The target is a DinB-like domain-containing protein from Pirellulaceae.

Target sequence: MNELLRTIEAYAKGPDRLESAVAGLAREQRHAKPGPGDWSIHEVVVHLADSDSVSIERMKRIAAMEEPKLLDYDETAFIRELKPELQTIEDALLLFRVNRRQWSRVLRTLPESIFDRVGHHSVSGPVSLRQMIPLYIEHLEGHLAFIRQKRERLMCPLETEQ

Starting nanobody, numbered sequentially along the chain: QVQLQESGGGSVQAGGSLRLSCVASGSVFFIKIMDWYRQAPGKQRELVAGIIIGGTIDYGDFVKGRFTISRDNAKNTVYLQMDSLKPEDTAVYYCAAAWDRSPRSEPDYWGHGTQVTVSS

Folding the sequences together gives this model.
């Protein structure tokens, strides 16, 4: 239980970490593409909001349903086809924050046995709720590292304090 | 953390064929791109072929239809079929992988490499 609660709290801190990672960027810096085919920082943040909404729906299915099917999705197609320029960074950050805040509140109350329930991902196979929480901590941290790399290429690295 | 293990390298006569394999293990859930790179002595590392889940494939210009990349999602394995090999294809071949971002992202993980040697 203590390890699980620590993991849930780390997950819940994600919105603060994401907001800090993009702080102080001008619009042109957020939309700059470091190389051919690479996402801008703006597109990474939109992707994070998309991925988090999908992951929370998956976790809700696992917690509330008997061995649910969990569909894979094409995150590149979501960015390519769904007009990321119309999805503001402010709204993406807000979606990420509200989704994680509300879902974390629920997660803290669930009996530990619920975290051992499994869903069946169409590509990855069986995955438990207990496994999904650290996966999405890792997903955020990986993208924060990518954002840091993009800031360095744009000559706007993060300050020690915001 | 992701580990990549190459196999299938070796020595072959010019005009011959080799099939390289790379198995990904560990936290592979977010890996969307798998690539082959090569590096000959004294040369810069260069892209040979890349594949994204969903099937988008990219080849280096020097390939000219001689190599084919493919992927087995169930085994988390990518293959490079190399045909019509030339002495200039002699290099260490590296498997590489990248997370769920745009198709031409810089690799996040690298294998240890497998030697390919093509004799005239």
């Amino acid at each position: 239980m203590n390890e699980l609660l620590r993991t849930i709290e780390a997950y819940a801190k994600g919105p603060d970490r994401l907001e800090s990672a993009v702080a102080g960027l001008a619009r042109e810096q957020r939309h700059a593409k470091p190389g051919p085919g690479d996402w801008s920082i703006h597109e990474v943040v939109v992707h994070l909001a998309d991925s988090d909404s999908v992951s929370i729906e998956r976790m809700k299915r696992i917690a509330a349903m008997e061995e649910p099917k969990l569909l894979d999705y094409d995150e590149t197609a979501f960015i390519r086809e769904l007009k990321p320029e119309l999805q503001t960074i402010e709204d993406a950050l807000l979606l990420f924050r509200v989704n994680r805040r509300q879902w974390s509140r629920v997660l803290r109350t669930l009996p530990e046995s619920i975290f051992d329930r499994v869903g069946h991902h169409s590509v990855s196979g069986p995955v438990s709720l207990r496994q999904m929480i650290p996966l999405y901590i890792e997903h955020l941290e990986g993208h924060l590292a990518f954002i840091r790399q993009k800031r360095e290429r744009l000559m706007c690295p993060l300050e020690t304090e915001q | 953390q992701v580990q990549l293990q190459e196999s299938g390298g070796g020595s072959v006569q010019a005009g011959g064929s080799l099939r390289l394999s790379c198995v990904a293990s560990g936290s592979v859930f977010f890996i969307k791109i798998m690539d082959w790179y090569r590096q000959a002595p004294g040369k810069q590392r260069e892209l040979v072929a890349g594949i994204i889940i969903g099937g988008t494939i990219d080849y280096g210009d020097f390939v000219k239809g001689r190599f084919t990349i493919s992927r087995d999602n169930a085994k988390n394995t990518v293959y490079l079929q190399m045909d019509s090999l030339k002495p200039e294809d002699t290099a260490v071949y590296y498997c590489a992988a990248a997370w769920d971002r745009s198709p031409r992202s810089e690799p996040d993980y690298w294998g240890h490499g497998t030697q390919v040697t093509v004799s005239s």

All structures and binding changes described here are computational predictions, and none was checked by measurement.

## Round 1

The predicted effect of W99K/R101L/D108W, all in the nanobody's CDR3, was negative. W99 had rested against the target's E138, H139, G142 and F146, R101 against its W39 and F146, and D108 against F146. The variant could not be placed reliably on the target, so its contacts were unknown and no single mutation could be blamed.

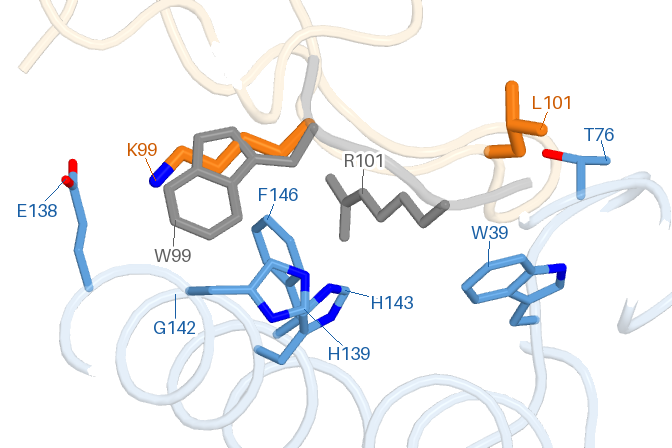
W99K and R101L in the starting pose near target W39, E138, H139 and F146, with old side chains gray, new ones orange and target residues blue. Throughout, dashed lines are the polar contacts of just the one model drawn; a bond that most other predictions lack is treated as absent in the text.

## Round 2

F30V/R104Q/S105N was predicted to be deleterious. In CDR1, F30 had lain against target L135, Y136 and H139, a surface that valine would cover less fully, while R104 and S105 in CDR3 had no stable partners. Lost packing was a possible cause, but the variant's binding mode was too uncertain to tell.

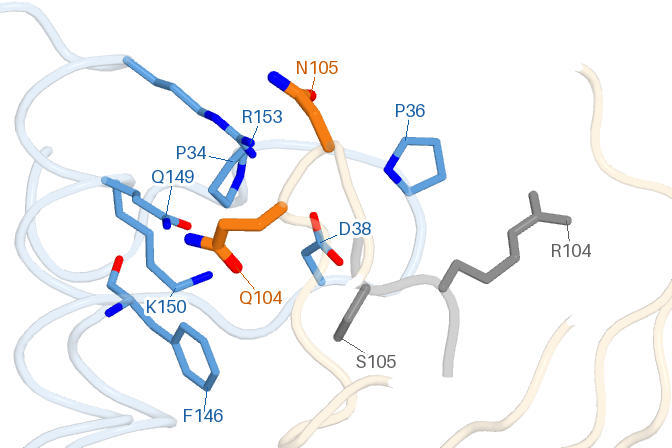
R104Q and S105N, superposed on the starting pose, near target D38, F146 and K150.

## Round 3

R101W on its own was predicted to be neutral. The nanobody repositioned, and the tryptophan met target H139, G142 and H143 in place of the arginine's W39 and F146. Binder F29 gained target Y136, but binder W99 lost H139 and G142, suggesting that one tryptophan had merely taken over from another. The starting design remained the incumbent.

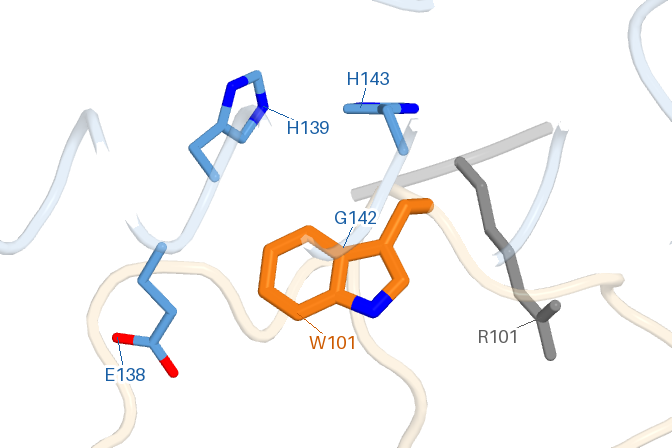
R101W near target H139, G142 and H143, with the old binder superposed on the new pose.

## Round 4

With P107R in CDR3, the modelled interaction got stronger. The proline had made no lasting contact, and the arginine only grazed target F146. However, the nanobody settled differently: its F29 gained a backbone hydrogen bond to target S124 and packing against P126 and V127, while its F30, W99 and R101 let go of target H139, G142 and W39, respectively. The benefit was probably indirect, perhaps from releasing proline's constraint on the loop. This variant became the incumbent.

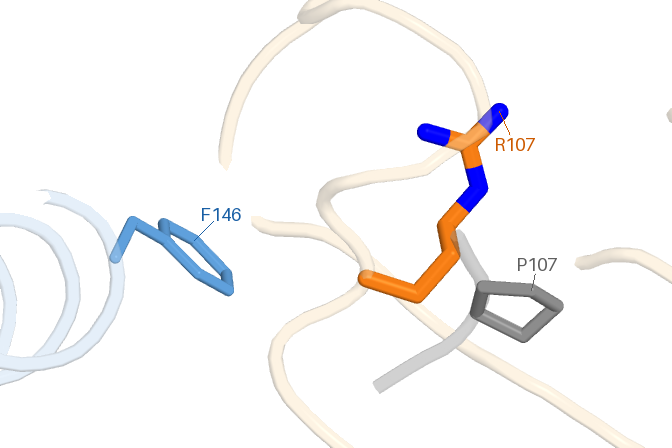
P107R beside target F146.

## Round 5

E106Q had a negative predicted effect. In the incumbent, E106 of CDR3 lay against target F146 and formed a salt bridge with K150. Glutamine, similar in size but uncharged, kept neither contact. The binder also moved, its F29 giving up the previous round's gains while F30 and W99 returned toward the target's helices. The glutamate's charge appeared to help hold the new arrangement.

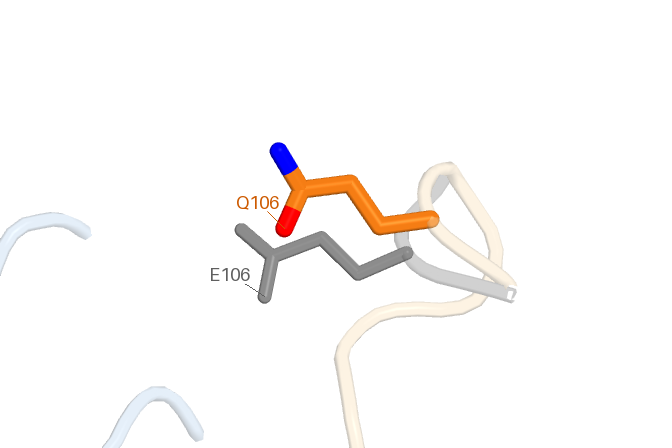
E106Q, with the old binder superposed on the new pose and no target residue close enough to draw.

## Round 6

The modelled interaction got weaker with E106I. Isoleucine could not pair with target K150, and it left F146 for a glancing contact with D38. Binder K32 lost its hydrogen bond to the target's Y73 backbone, and binder F29 and W99 lost packing against target P126 and L135, respectively. A hydrophobic side chain seemed a poor substitute for the acid.

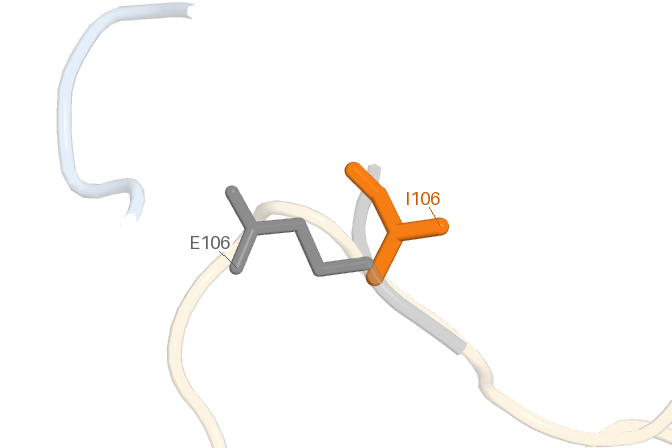
E106I, with the old binder overlaid on the new pose and no target residue near enough to show.

## Round 7

F29Y/I53V/E106D, one mutation in each CDR, was predicted to be deleterious. Y29 kept most of the phenylalanine's contacts but lost target G125 and P126, and V53 still touched target V123. D106 preserved the F146 contact and K150 salt bridge, but came close to the target's like-charged D38. Binder K32 again lost its bond to the target's Y73 backbone. Any of these changes might have contributed.

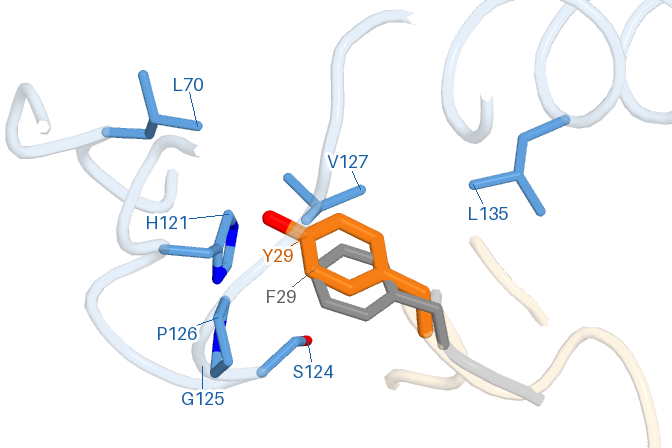
F29Y among target H121, S124, P126, V127 and L135.

## Round 8

For F30L/W99R/D108N, the predicted effect was positive. L30 left target L135 and Y136 to lean on H121 and make a backbone hydrogen bond to S124, a bond that binder F29 lost along with its P126 contact. R99 gave up target H139 but kept L135 and added a salt bridge to E138. Arginine suits such a spot, with a long stem for the leucine and a charged tip for the acid. N108 only brushed target G142 and F146.

Elsewhere, the backbone of binder R101 gained a hydrogen bond to target E75, and binder Y109 met E138. No mutation could be credited alone, and all three passed into the new incumbent.

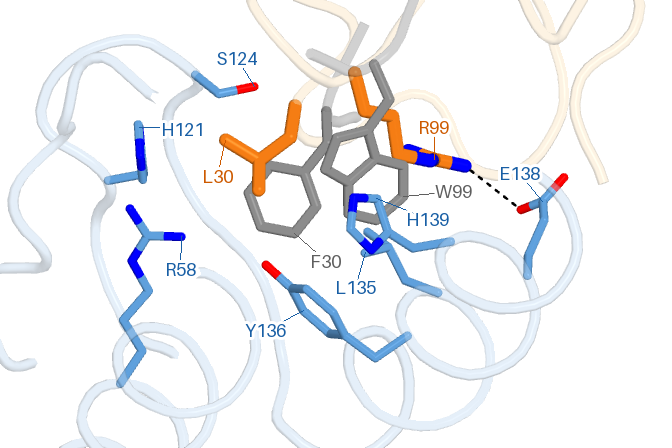
F30L and W99R near target H121, S124, L135 and E138.

## Round 9

L30Q/E106I/N108F made the modelled interaction much weaker. Q30 kept the leucine's contacts and added hydrogen bonds to target R58 and H121. I106 nestled against target W39, H143 and F146, and F108 against H139, G142 and H143. The salt bridge to target K150 was gone, however. Its loss, or the cost of covering polar histidines with hydrophobic groups, may have outweighed the added contacts.

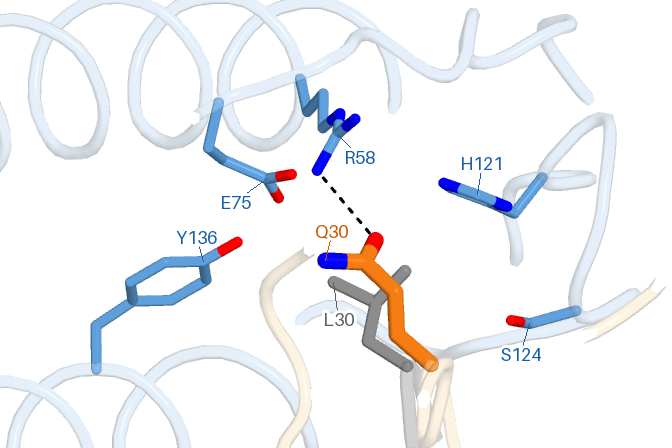
L30Q near target R58, H121 and S124.

## Round 10

S105R in CDR3 was predicted to be deleterious. The serine had hydrogen-bonded to target D38, and the arginine lay against the same residue and formed a salt bridge. The contacts did not explain the result, although ordering a long, flexible side chain against a loop can cost more than the charge pair returns.

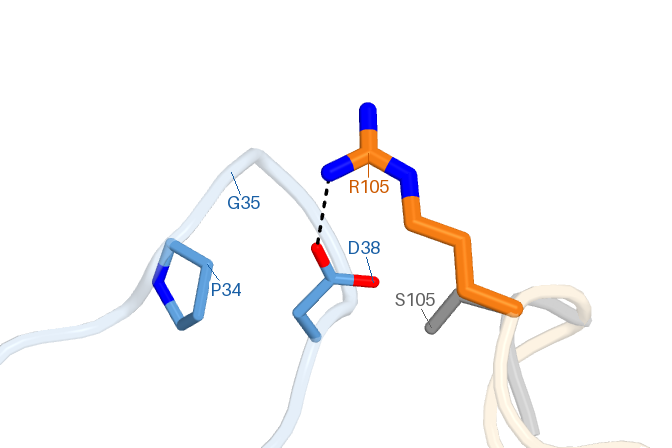
S105R beside target P34, G35 and D38.

## Round 11

R107Y weakened the modelled interaction. Tyrosine, like arginine, only skimmed target F146, so the contacts offered no explanation. The advantage of arginine here may have involved its charge or its influence on the loop, beyond simply replacing proline.

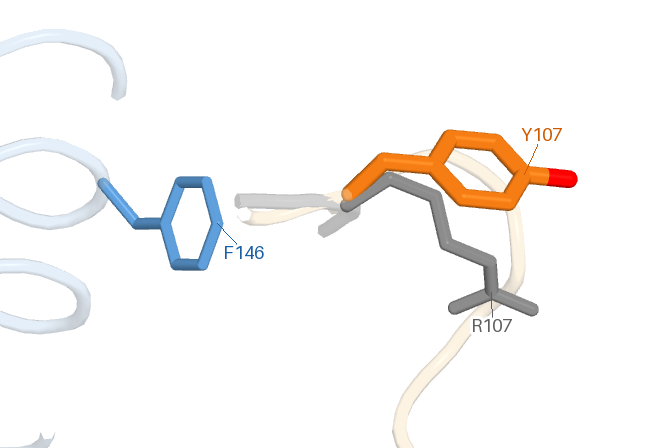
R107Y next to target F146.

## Round 12

The predicted effect of R101W/S102V was strongly negative. By now, binder R101 formed salt bridges with target D72 and E75, lay against D74 and hydrogen-bonded to the Y73 backbone, while its own backbone bonded to E75 and T76. Tryptophan traded this network for packing against target D38, W39 and T76. V102 lost the serine's contact with target W39 and scarcely reached H143. As the nanobody moved, its S105 and E106 also lost their bonds to target D38 and K150.

R101W had been neutral in the starting design, where the arginine lacked this network. That difference plausibly mattered, though S102V may have shared the blame.

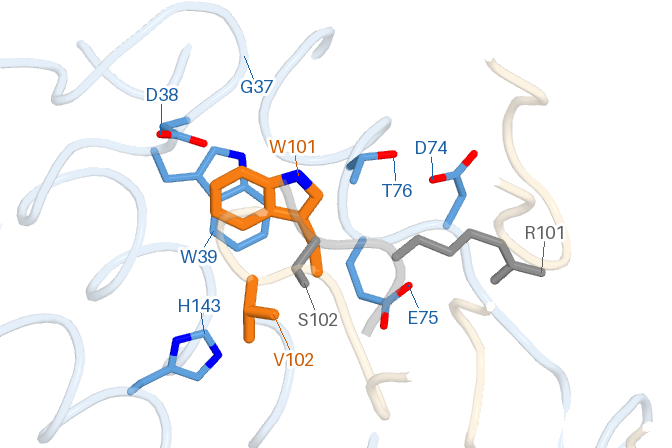
R101W and S102V near target D38, W39, D74, E75 and T76.

## Round 13

R99Q/P103K was predicted to be highly deleterious. Q99 touched target H139 but lost both L135 and the E138 salt bridge. K103 kept the proline's contact with target W39, left D38 and hydrogen-bonded to H143. Binder L30 slid from target H121 and S124 back to L135 and Y136. Removing the charge at 99 and the rigid proline at 103 could each have unsettled the interface.

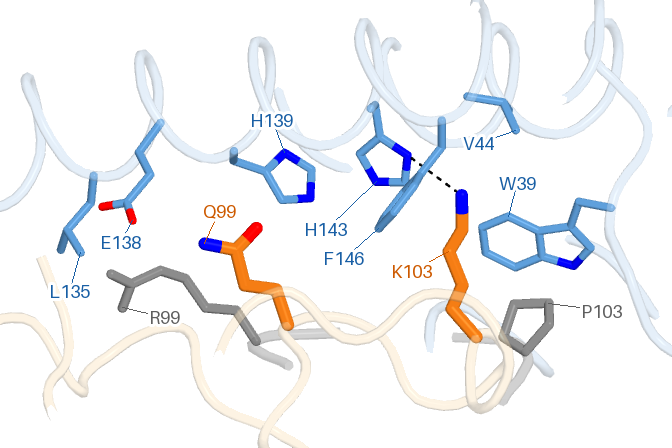
R99Q and P103K near target W39, L135, E138, H139 and H143.

## Round 14

With F29I/I53R/P103Y, the modelled interaction got far weaker. F29 had fitted among target H121, S124, V127 and L135, I53 against target V123, and P103 against target D38 and W39. The mutations removed a flat ring, put a charge beside a valine and enlarged a compact residue. Each was a plausible liability, but no trustworthy complex emerged to distinguish them.

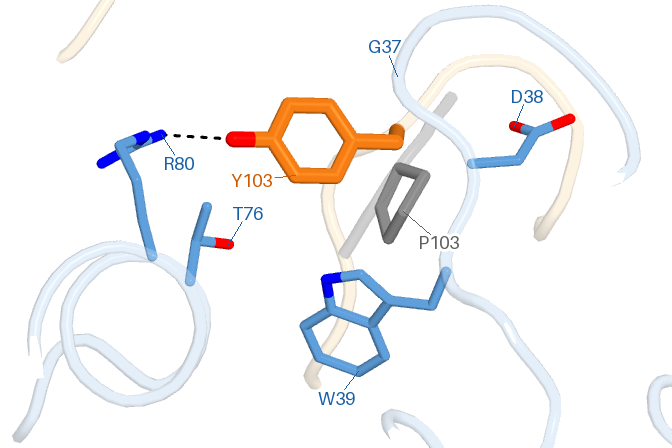
P103Y near target G37, D38, W39 and T76.

## Round 15

E106D/N108G had a negative predicted effect. D106 retained target F146 and the K150 salt bridge, and G108 lost only a faint contact with target G142. These small differences left the result largely unexplained. Aspartate's shorter reach or glycine's flexibility may have been responsible.

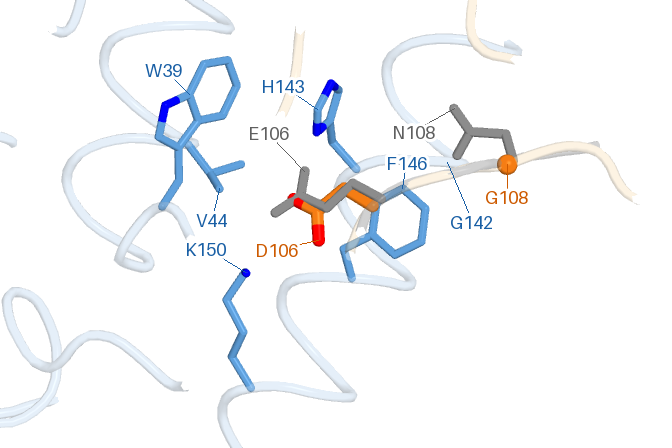
E106D and N108G near target G142, F146 and K150.

## Round 16

I52D/T56R in CDR2 was predicted to be beneficial. Neither original residue had a persistent contact, nor did D52, but R56 formed a salt bridge with D74 in the target's acidic loop. Binder I53 gained target S124, while binder K32 came near the like-charged target R58. The added charge pair was an attractive explanation, though D52 could have helped by shaping CDR2. Both mutations entered the incumbent.

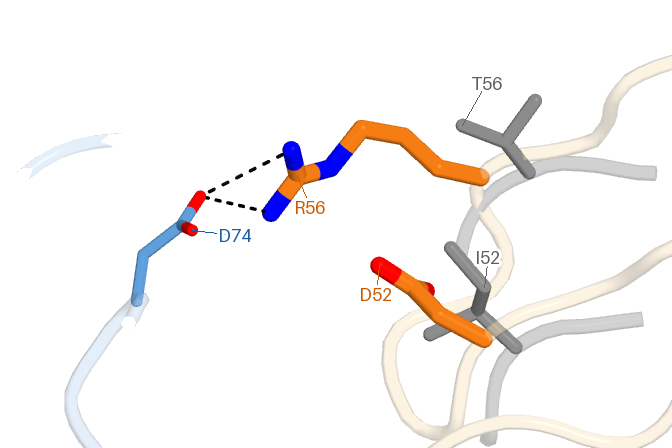
I52D and T56R with target D74.

## Round 17

The predicted effect of R56K was neutral, and the incumbent kept its arginine. Lysine had no stable target contact, so the D74 salt bridge disappeared at no apparent cost. The previous gain may therefore have come from positive charge near the acidic loop, or from D52, more than from that particular bond.

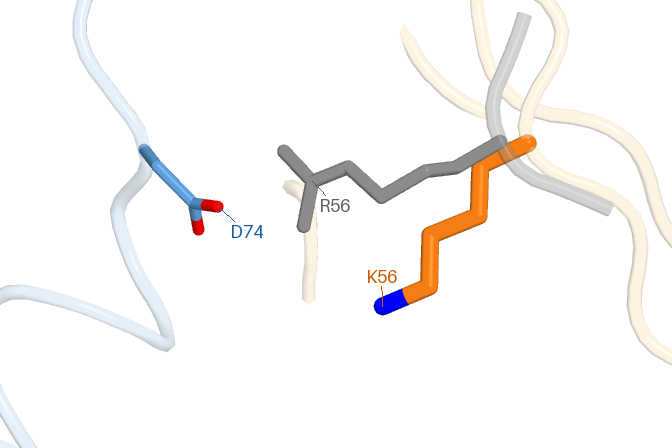
R56K near target D74.

## Round 18

I53W/R56M/D100K had a strongly negative predicted effect. Binder D100 had hydrogen-bonded to target H47, H139 and H143, a cluster that suits a short carboxylate despite nearby E75. Lysine would reverse the charge and probably overreach. The other mutations added bulk against target V123 and S124 and removed the positive charge near D74. The variant could not be positioned with confidence, so D100K remained a suspect without being isolated.

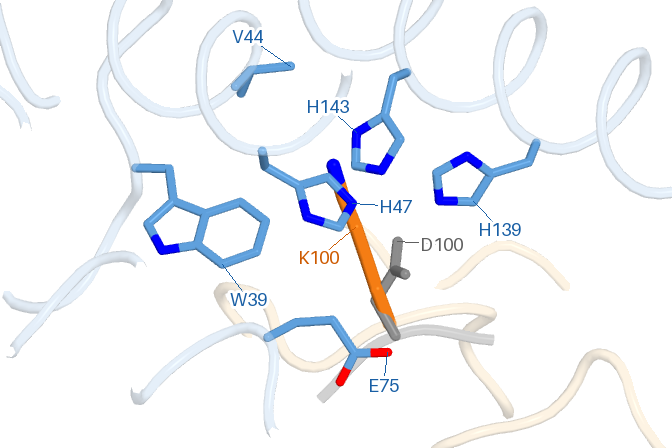
D100K, superposed on the incumbent's pose, near target H47, E75, H139 and H143.

## The final design

The best design came from round 16 and carried F30L/I52D/T56R/W99R/P107R/D108N. Its interface was modelled with confidence, and its predicted binding was far stronger than that of the starting nanobody.

Final sequence: QVQLQESGGGSVQAGGSLRLSCVASGSVFLIKIMDWYRQAPGKQRELVAGIDIGGRIDYGDFVKGRFTISRDNAKNTVYLQMDSLKPEDTAVYYCAAARDRSPRSERNYWGHGTQVTVSS

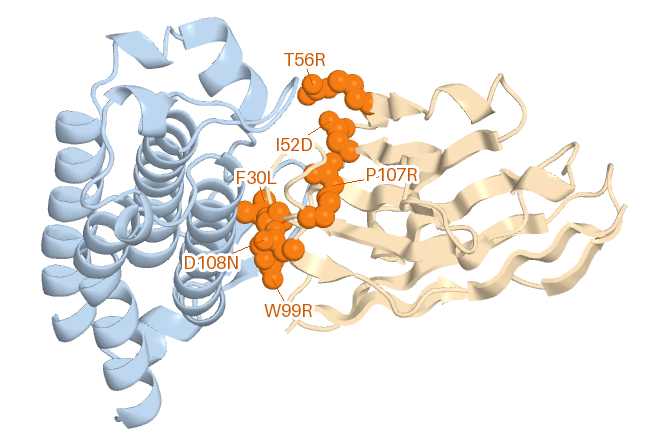
The final complex, with the target pale blue, the binder pale orange and the mutated side chains as orange spheres.

## What the target wants

The predictions favored charges matched to their surroundings, mostly in CDR3: arginine at binder position 99 for target E138 and L135, aspartate at 100 for the histidine cluster, arginine at 101 for D72 and E75, and glutamate at 106 for K150 and F146. Of these, only position 106 had its preference supported by single mutations. Binder K32 also engaged the target's acidic loop, and near it arginine or lysine served about equally at 56, alongside D52.

The favored packing came from binder F29, L30 and I53, against the target's H121 to V127 stretch and, for F29, L135. Compact S102, P103 and S105 fitted against the target's D38 and W39 loop. At binder position 107, arginine was preferred to proline or tyrosine despite making little contact.

The predictions argued against removing the acid at 106 or replacing serine with arginine at 105. Less certainly, because the mutations came in groups, they disfavored shortening E106, losing the charges at 99 to 101 once paired, and enlarging residues 53 or 103. Extra contacts alone did not reliably improve predicted binding.